Interviewer: What surface does this antibody Fv cover on its target, adenylate kinase isoenzyme 6?

Designer: A largely acidic patch of helices, strands and loops. All structures and outcomes here are a model's predictions, not measurements.

Interviewer: The target sequence is: MKRPNILLTGTPGVGKSTLGKELSTRTGLSYVNVGELAQEGQLYDGYDEEYQCPILDEDRVVDELDEKMEEGGVIVDYHGCDLFPERWFHIVFVLRTDNTQLYTRLESRGYTGKKLHDNVQCEIFQTIYEEAMEAYREEIVHQLPNNTPEELEQNLEQITQWTEQWIKDHN

The starting Fv is: VH: QVQLVQSGAEVKKPGASVKVSCKASGYLGRYYLIHWVRQAPGQGLEWMGYIIFRRGRTKYNEKFKGKATMTSDTSASTAYMELSSLRSDDTAVYYCARSKRNSRAMDYWGQGTTVTVSS VL: DIVMTQSPSTLSASVGDRVTITCKASQSISLYLAWYQQKPGKAPKLLISDASKLQSGVPSRFSGSGSGTEFTLTISSLQPDDFATYFCQQIKTSPYTFGQGTKLEIK

Modelled complex:
Amino acid sequence: MKRPNILLTGTPGVGKSTLGKELSTRTGLSYVNVGELAQEGQLYDGYDEEYQCPILDEDRVVDELDEKMEEGGVIVDYHGCDLFPERWFHIVFVLRTDNTQLYTRLESRGYTGKKLHDNVQCEIFQTIYEEAMEAYREEIVHQLPNNTPEELEQNLEQITQWTEQWIKDHN
Amino acid sequence: QVQLVQSGAEVKKPGASVKVSCKASGYLGRYYLIHWVRQAPGQGLEWMGYIIFRRGRTKYNEKFKGKATMTSDTSASTAYMELSSLRSDDTAVYYCARSKRNSRAMDYWGQGTTVTVSS
Amino acid sequence: DIVMTQSPSTLSASVGDRVTITCKASQSISLYLAWYQQKPGKAPKLLISDASKLQSGVPSRFSGSGSGTEFTLTISSLQPDDFATYFCQQIKTSPYTFGQGTKLEIK
């Protein structure tokens, strides 16, 4: 049975992991957090002294996921989008959060200084959305507001319905 | 129309250096790679590396580390590759080529720059 | 480094012929293969990405197939404009190596 691949992307703090885990439960699709995958596999190539964090080895991340993505039925969660082969994804969701709420969420998660400022600025300028629109066919890229529990539920329902319809259309 | 326009042919002596430019005319996208590929006379294609144009981050073929230095100037829409300590076997046509970051297939190519190193 | 081996190195054919060029990788590259056409004195031109995805503006007589370690470029009915050198390239693992090329000549 063919199942779709979904990218959940957006600035850190927009609620990707919460949405992704619950979507996995409702649809039976396999949830993958790229940040966790990288940490578990030590998929890094260098260190960013400015942000005090390892630099992702994108080629190794792609290598680790390639077989799973070819099998299908995967929800990929990552704040980047333009490293993944275009053929991997049947749909791309860019989660959006109002900049005031994002600031609060990131601050409560321990973000400070330049890292906090740059992530909020990234969301203000729609950087991830613009990256997705250039990396993928525009007809598969969708923005979803994710500010409230009500919006989260609405997103879950819409994506679940899309997933069910996609499976019907391809089987 | 999108074009990559490279600087003109260069003739150099061994030990010199050369800096080849690659200027985009038209829109190539927000985030893309500029690859450098060389072709020695009568030979095949050899990938040298890329630069992520807007971020300046590079990936080199290990063979060319220390020989080639890739840079970008976003305000001029221009990528550069400098070859140092030239030898006669550096004689080749050098191409720049664009890809999307997530594709790496090179869909736009410059016209090539002939670098001749004569002893 | 992943070694890409093309066969044949030179191919002679007539207009209207079906031609096939093979590219073999020294290890699996999944679908991360591109095909290029190069005419004398010109830059290469991308024909196919992802092993089988035809680039916009490339005639439908060109097709690509394969996965893993073996890949094929096929021209279904050879035209005069198709006499050129063809290269495959793996784009899975740096360095992104090319095959040695296949020169397609008029018979």

Designer: Numbering runs sequentially along each chain. Binder residues carry VH or VL; the others are the target's.

Interviewer: What comes of VH asparagine 102 to isoleucine with VL serine 30 to asparagine?

Designer: A far poorer predicted binder, so the start remains the current lead. VH Asn102, in CDR-H3, hydrogen-bonds to the backbone of Asp82, Phe84 and Ala135, while VL Ser30, in CDR-L1, bonds to Asp66. The variant cannot be placed reliably, and neither substitution can be blamed alone.

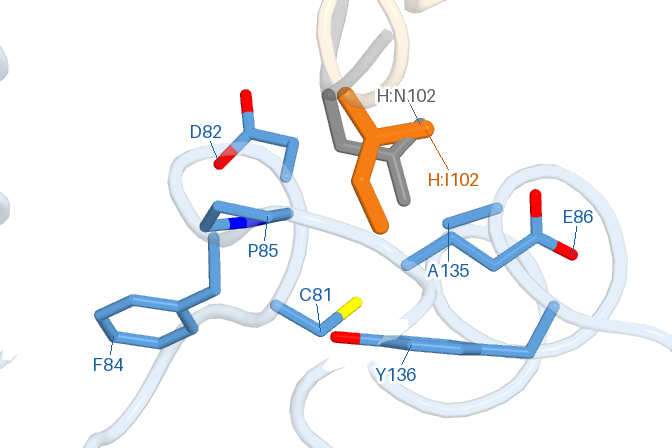
VH asparagine 102 to isoleucine near Asp82 and Phe84, with the old side chain gray, the new orange and target residues blue. Each close-up shows one of several predicted models, with close polar atoms joined by dashes; some don't hold up in repeat predictions, and the text doesn't count them.

Interviewer: And VH arginine 30 to tyrosine with VH asparagine 102 to threonine?

Designer: This too is a far poorer predicted binder. It removes the CDR-H1 arginine's salt bridge to Glu130 along with the asparagine's amide. Either loss could matter, but there is no trustworthy structure to inspect.

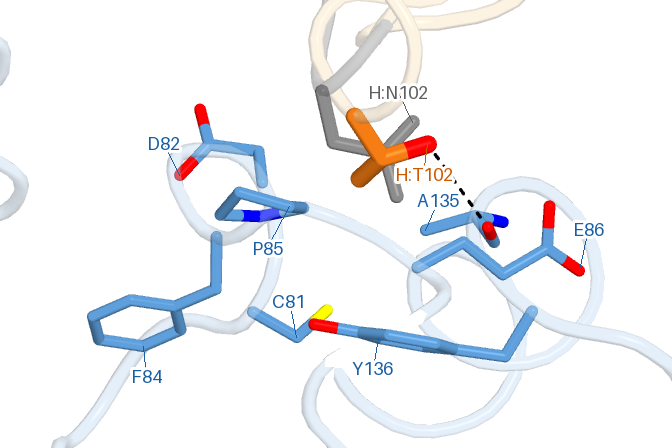
VH asparagine 102 to threonine, beside Asp82, Phe84 and Ala135.

Interviewer: What about VH arginine 104 to asparagine?

Designer: That alone makes a much poorer predicted binder. The CDR-H3 arginine forms a salt bridge with Asp59, which a short, neutral amide presumably cannot replace. The variant's position on the target is uncertain.

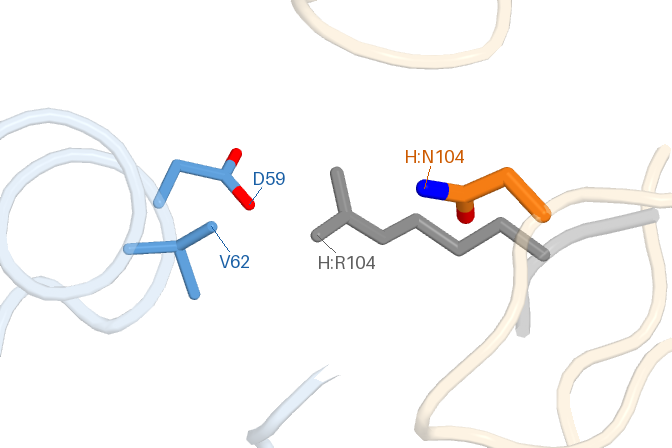
VH arginine 104 to asparagine, with Asp59 and Val62.

Interviewer: How does VL serine 30 to arginine fare with VL serine 94 to lysine?

Designer: The design is a better predicted binder and becomes the current lead. VL Arg30 replaces a hydrogen bond to Asp66 with salt bridges to Asp66 and Glu70. In CDR-L3, where serine only grazed Asp59, VL Lys94 pairs with Glu58 and Asp59. Long, positive side chains appear to suit these acids, although the hydrogen bonds from VH Tyr27 to Glu134 and VL Tyr96 to Asp59 disappear.

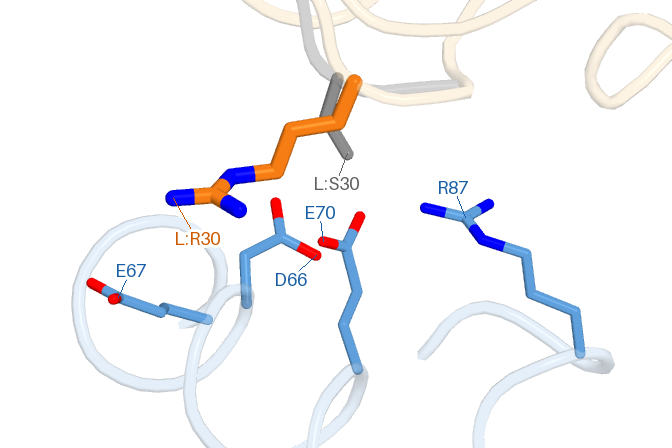
VL serine 30 to arginine, near Asp66, Glu67 and Glu70.

Interviewer: In CDR-H1, what about VH tyrosine 27 to histidine plus VH tyrosine 31 to phenylalanine?

Designer: Together they give a better predicted binder, and both carry forward. Neither residue at VH 27 holds a steady contact. VH Phe31 gives up the hydrogen bond to Glu131, still rests against Asp82 and Glu131, and now meets Glu134. That packing may help, but the two effects cannot be separated.

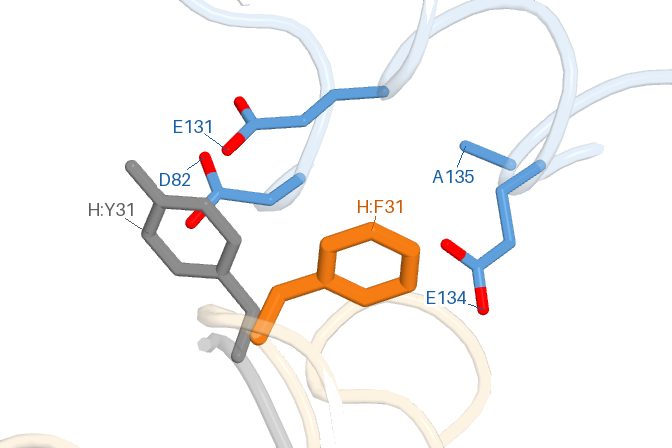
VH tyrosine 31 to phenylalanine, among Asp82, Glu131 and Glu134.

Interviewer: And VL arginine 30 to asparagine?

Designer: It is a poorer predicted binder than the current lead. Asparagine hydrogen-bonds to Asp66 but loses the Glu70 salt bridge and the packing against Asp66 and Glu67, suggesting that reach and charge count here.

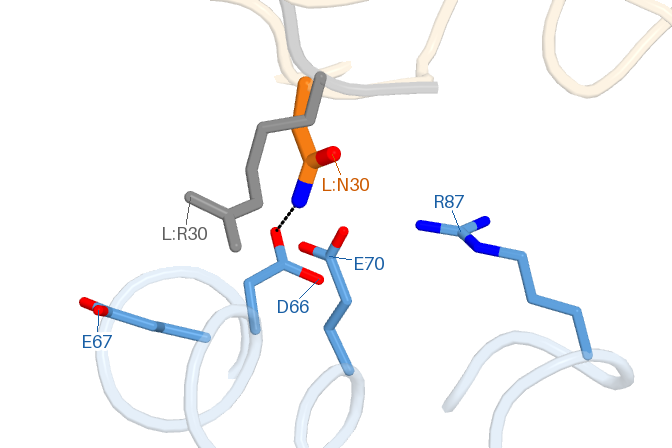
VL arginine 30 to asparagine, with Asp66, Glu67 and Glu70.

Interviewer: What follows from VH tyrosine 32 to arginine and VH arginine 101 to histidine?

Designer: The pair yields a poorer predicted binder. VH Tyr32 lies against Glu134 and hydrogen-bonds to it, whereas arginine hardly reaches it. VH His101 offers hydrogen bonds in place of salt bridges to Glu58 and Asp82. Either change could be responsible.

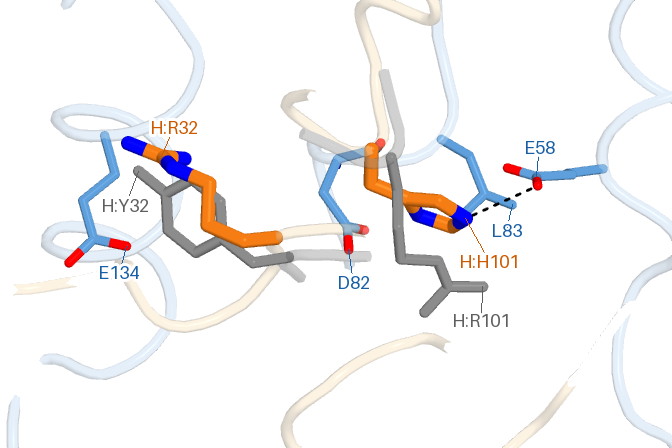
VH arginine 101 to histidine and VH tyrosine 32 to arginine, near Glu58, Asp82 and Glu134.

Interviewer: How about VH asparagine 102 to methionine?

Designer: A far poorer predicted binder results. Methionine still touches Leu83 and Phe84, but the hydrogen bonds to the Asp82 and Phe84 backbone vanish. As the only substitution, it suggests that hydrophobic contact cannot stand in for those bonds.

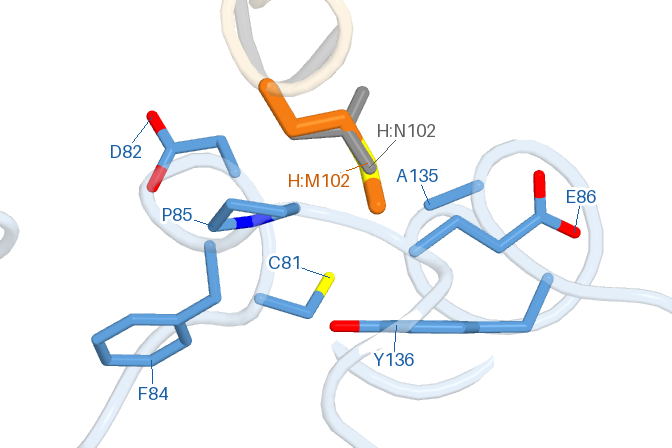
VH asparagine 102 to methionine, beside Asp82 and Phe84.

Interviewer: And VL tyrosine 32 to asparagine, in CDR-L1?

Designer: That is a much poorer predicted binder. Hydrogen bonds to Asp66 and Arg87 survive, but packing against Asp66, Pro85 and Arg87 does not. Here the ring's broad surface seems to matter.

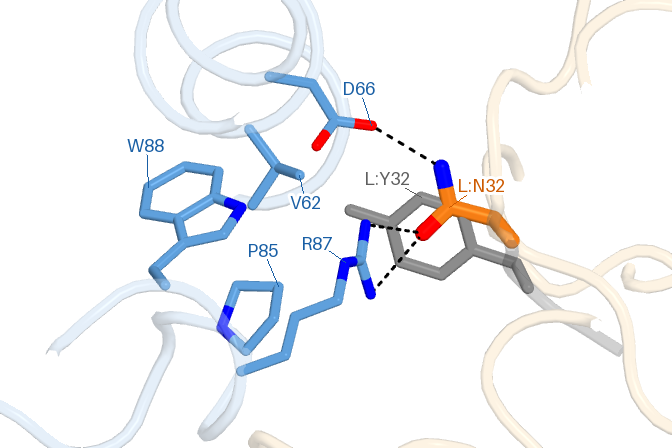
VL tyrosine 32 to asparagine, with Asp66, Pro85 and Arg87.

Interviewer: What does VH asparagine 102 to tryptophan do?

Designer: It makes a far poorer predicted binder, with no dependable placement. The bulky indole probably cannot fit where asparagine bonds to the backbone of the Asp82 to Phe84 loop.

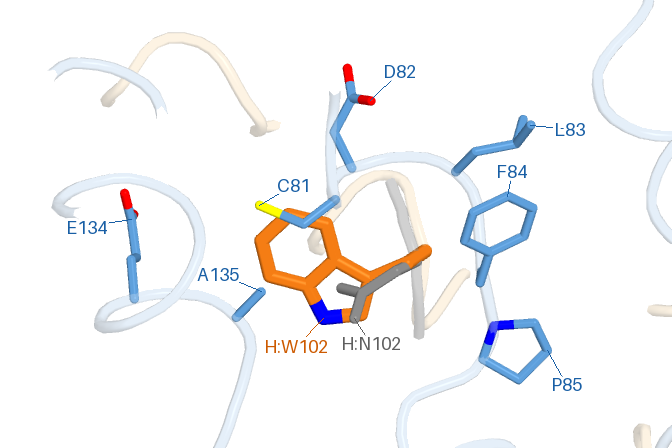
VH asparagine 102 to tryptophan, near Asp82, Leu83 and Phe84.

Interviewer: And VH arginine 57 to histidine, in CDR-H2?

Designer: This better predicted binder takes over as the current lead. Histidine trades a salt bridge with Glu58 for packing against Ile55. Meanwhile VH Arg55 pairs with Asp48, and VH Arg101 and VH Arg104 bond to the backbone of Leu56 and Glu58, respectively. The benefit may come partly from these neighbours settling differently.

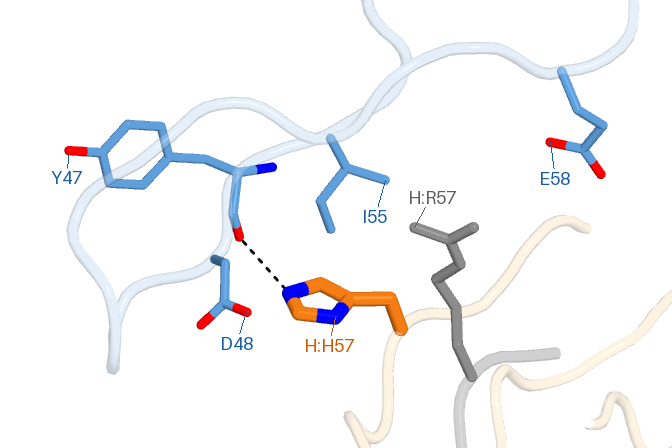
VH arginine 57 to histidine, with Asp48, Ile55 and Glu58.

Interviewer: What about VH asparagine 102 to threonine alongside VL lysine 92 to arginine?

Designer: The design is a far poorer predicted binder. VL Arg92 preserves the salt bridge to Asp63, while VH Thr102 loses the backbone bonds to Asp82 and Phe84 and the contact with Leu83. Threonine is the likelier cause, though it is not isolated.

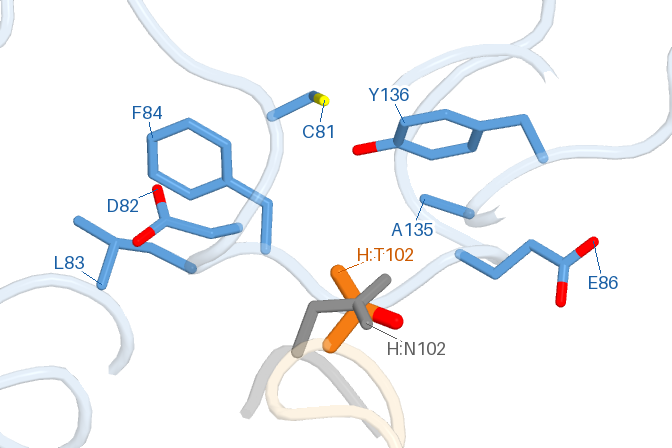
VH asparagine 102 to threonine, beside Asp82, Leu83 and Phe84.

Interviewer: How does VL tyrosine 32 to asparagine behave in the current lead?

Designer: Again it gives a poorer predicted binder, by a smaller margin. Only its hydrogen bond to Arg87 remains; the Asp66 bond and the packing against Val62, Asp66 and Arg87 go. That also points to the ring's value.

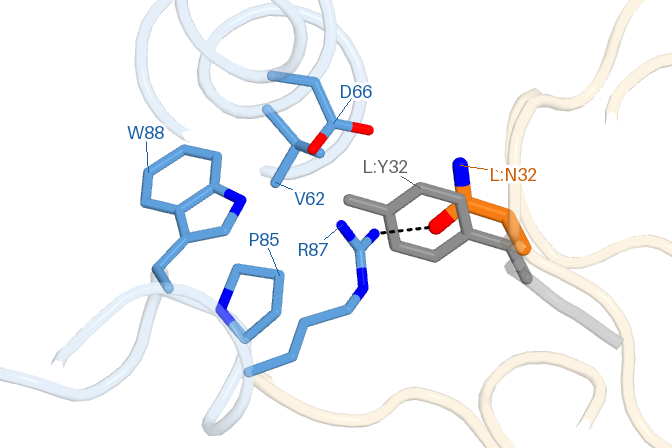
VL tyrosine 32 to asparagine, near Val62, Asp66 and Arg87.

Interviewer: And VH isoleucine 52 to tyrosine with VH arginine 55 to lysine?

Designer: They produce a poorer predicted binder. Neither residue at VH 52 makes much contact, and VH Lys55 merely brushes Tyr51 instead of pairing with Asp48. VH Arg30 also loses its salt bridge to Glu131, and VH Tyr32 its hold on Glu134. Keeping a charge does not guarantee keeping its partner.

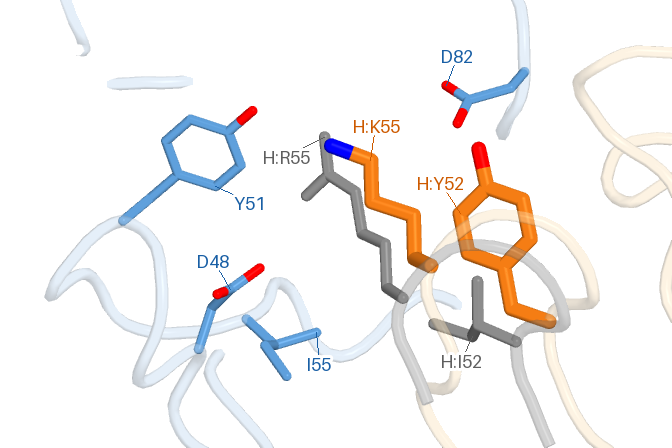
VH arginine 55 to lysine and VH isoleucine 52 to tyrosine, with Asp48, Tyr51, Ile55 and Asp82.

Interviewer: What of VH phenylalanine 31 to tyrosine plus VL lysine 94 to threonine?

Designer: A much poorer predicted binder. VH Tyr31 still lies against Asp82 and Glu134, but VL Thr94 forfeits salt bridges to Asp57, Glu58 and Asp59. Losing the charge at that acidic cluster plausibly dominates, although the tyrosine may contribute.

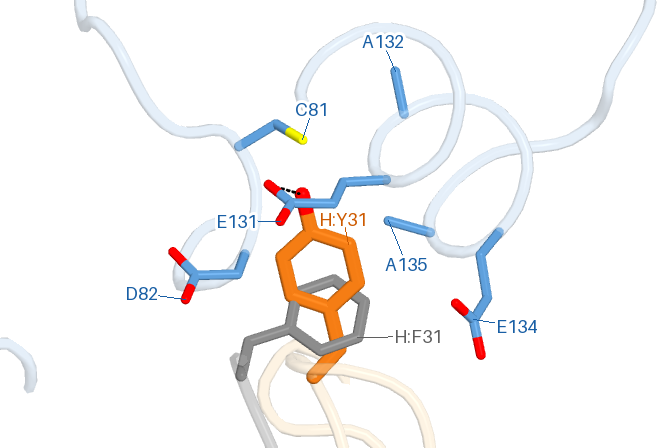
VH phenylalanine 31 to tyrosine, among Asp82, Glu131 and Glu134.

Interviewer: And VL tyrosine 32 to lysine with VL lysine 53 to arginine?

Designer: This is a far poorer predicted binder, with no reliable complex. It removes the ring lying against Val62, Asp66 and Arg87 and alters the CDR-L2 partner of Glu86. The earlier asparagine designs make the missing ring the stronger suspect.

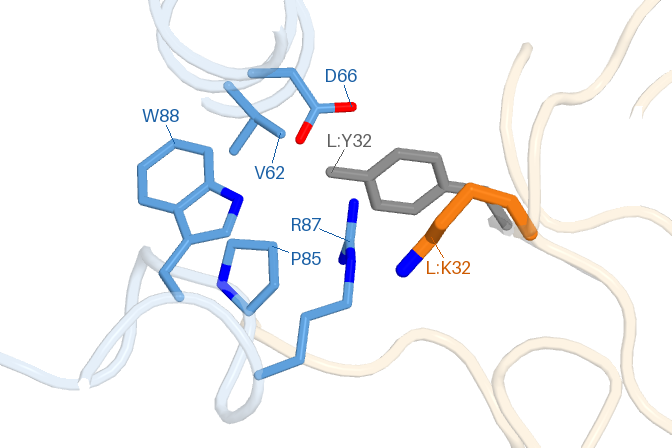
VL tyrosine 32 to lysine, near Val62, Asp66 and Arg87.

Interviewer: Which design comes out best overall?

Designer: The one carrying VH His27, VH Phe31, VH His57, VL Arg30 and VL Lys94, a far better predicted binder than the start, with a confidently modelled interface: VH: QVQLVQSGAEVKKPGASVKVSCKASGHLGRFYLIHWVRQAPGQGLEWMGYIIFRRGHTKYNEKFKGKATMTSDTSASTAYMELSSLRSDDTAVYYCARSKRNSRAMDYWGQGTTVTVSS VL: DIVMTQSPSTLSASVGDRVTITCKASQSIRLYLAWYQQKPGKAPKLLISDASKLQSGVPSRFSGSGSGTEFTLTISSLQPDDFATYFCQQIKTKPYTFGQGTKLEIK

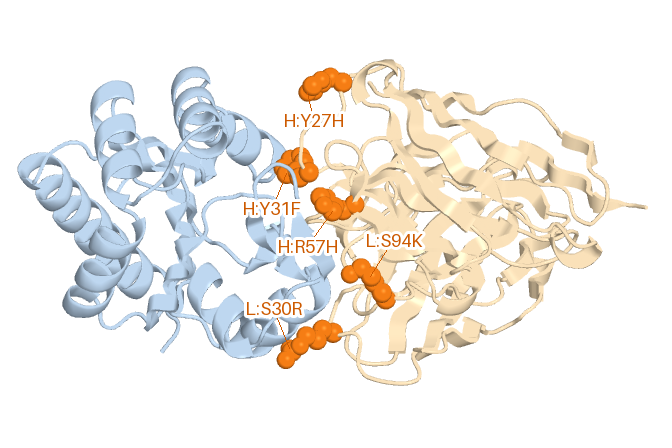
The whole final complex, with the target pale blue, the binder pale orange and side chains that differ from the start as orange spheres.

Interviewer: So what does this target want from a binder?

Designer: The predictions favor long, positive side chains that reach its acids: VH Arg101 at Glu58 and Asp82, VH Arg104 at Asp59, VH Arg55 at Asp48, VL Arg30 at Glu70, and VL Lys94 at Asp57 through Asp59. Among these, only VH Arg104 and VL Arg30 have support from single substitutions. The predictions also favor asparagine at VH 102 for bonding to the target's backbone, and tyrosine at VL 32 for packing around Asp66 and Arg87.

They argue against replacing those two residues, or swapping the charged contacts for short, neutral ones. Yet positive charge is not preferred everywhere: at VH 57, histidine against Ile55 is favored over arginine.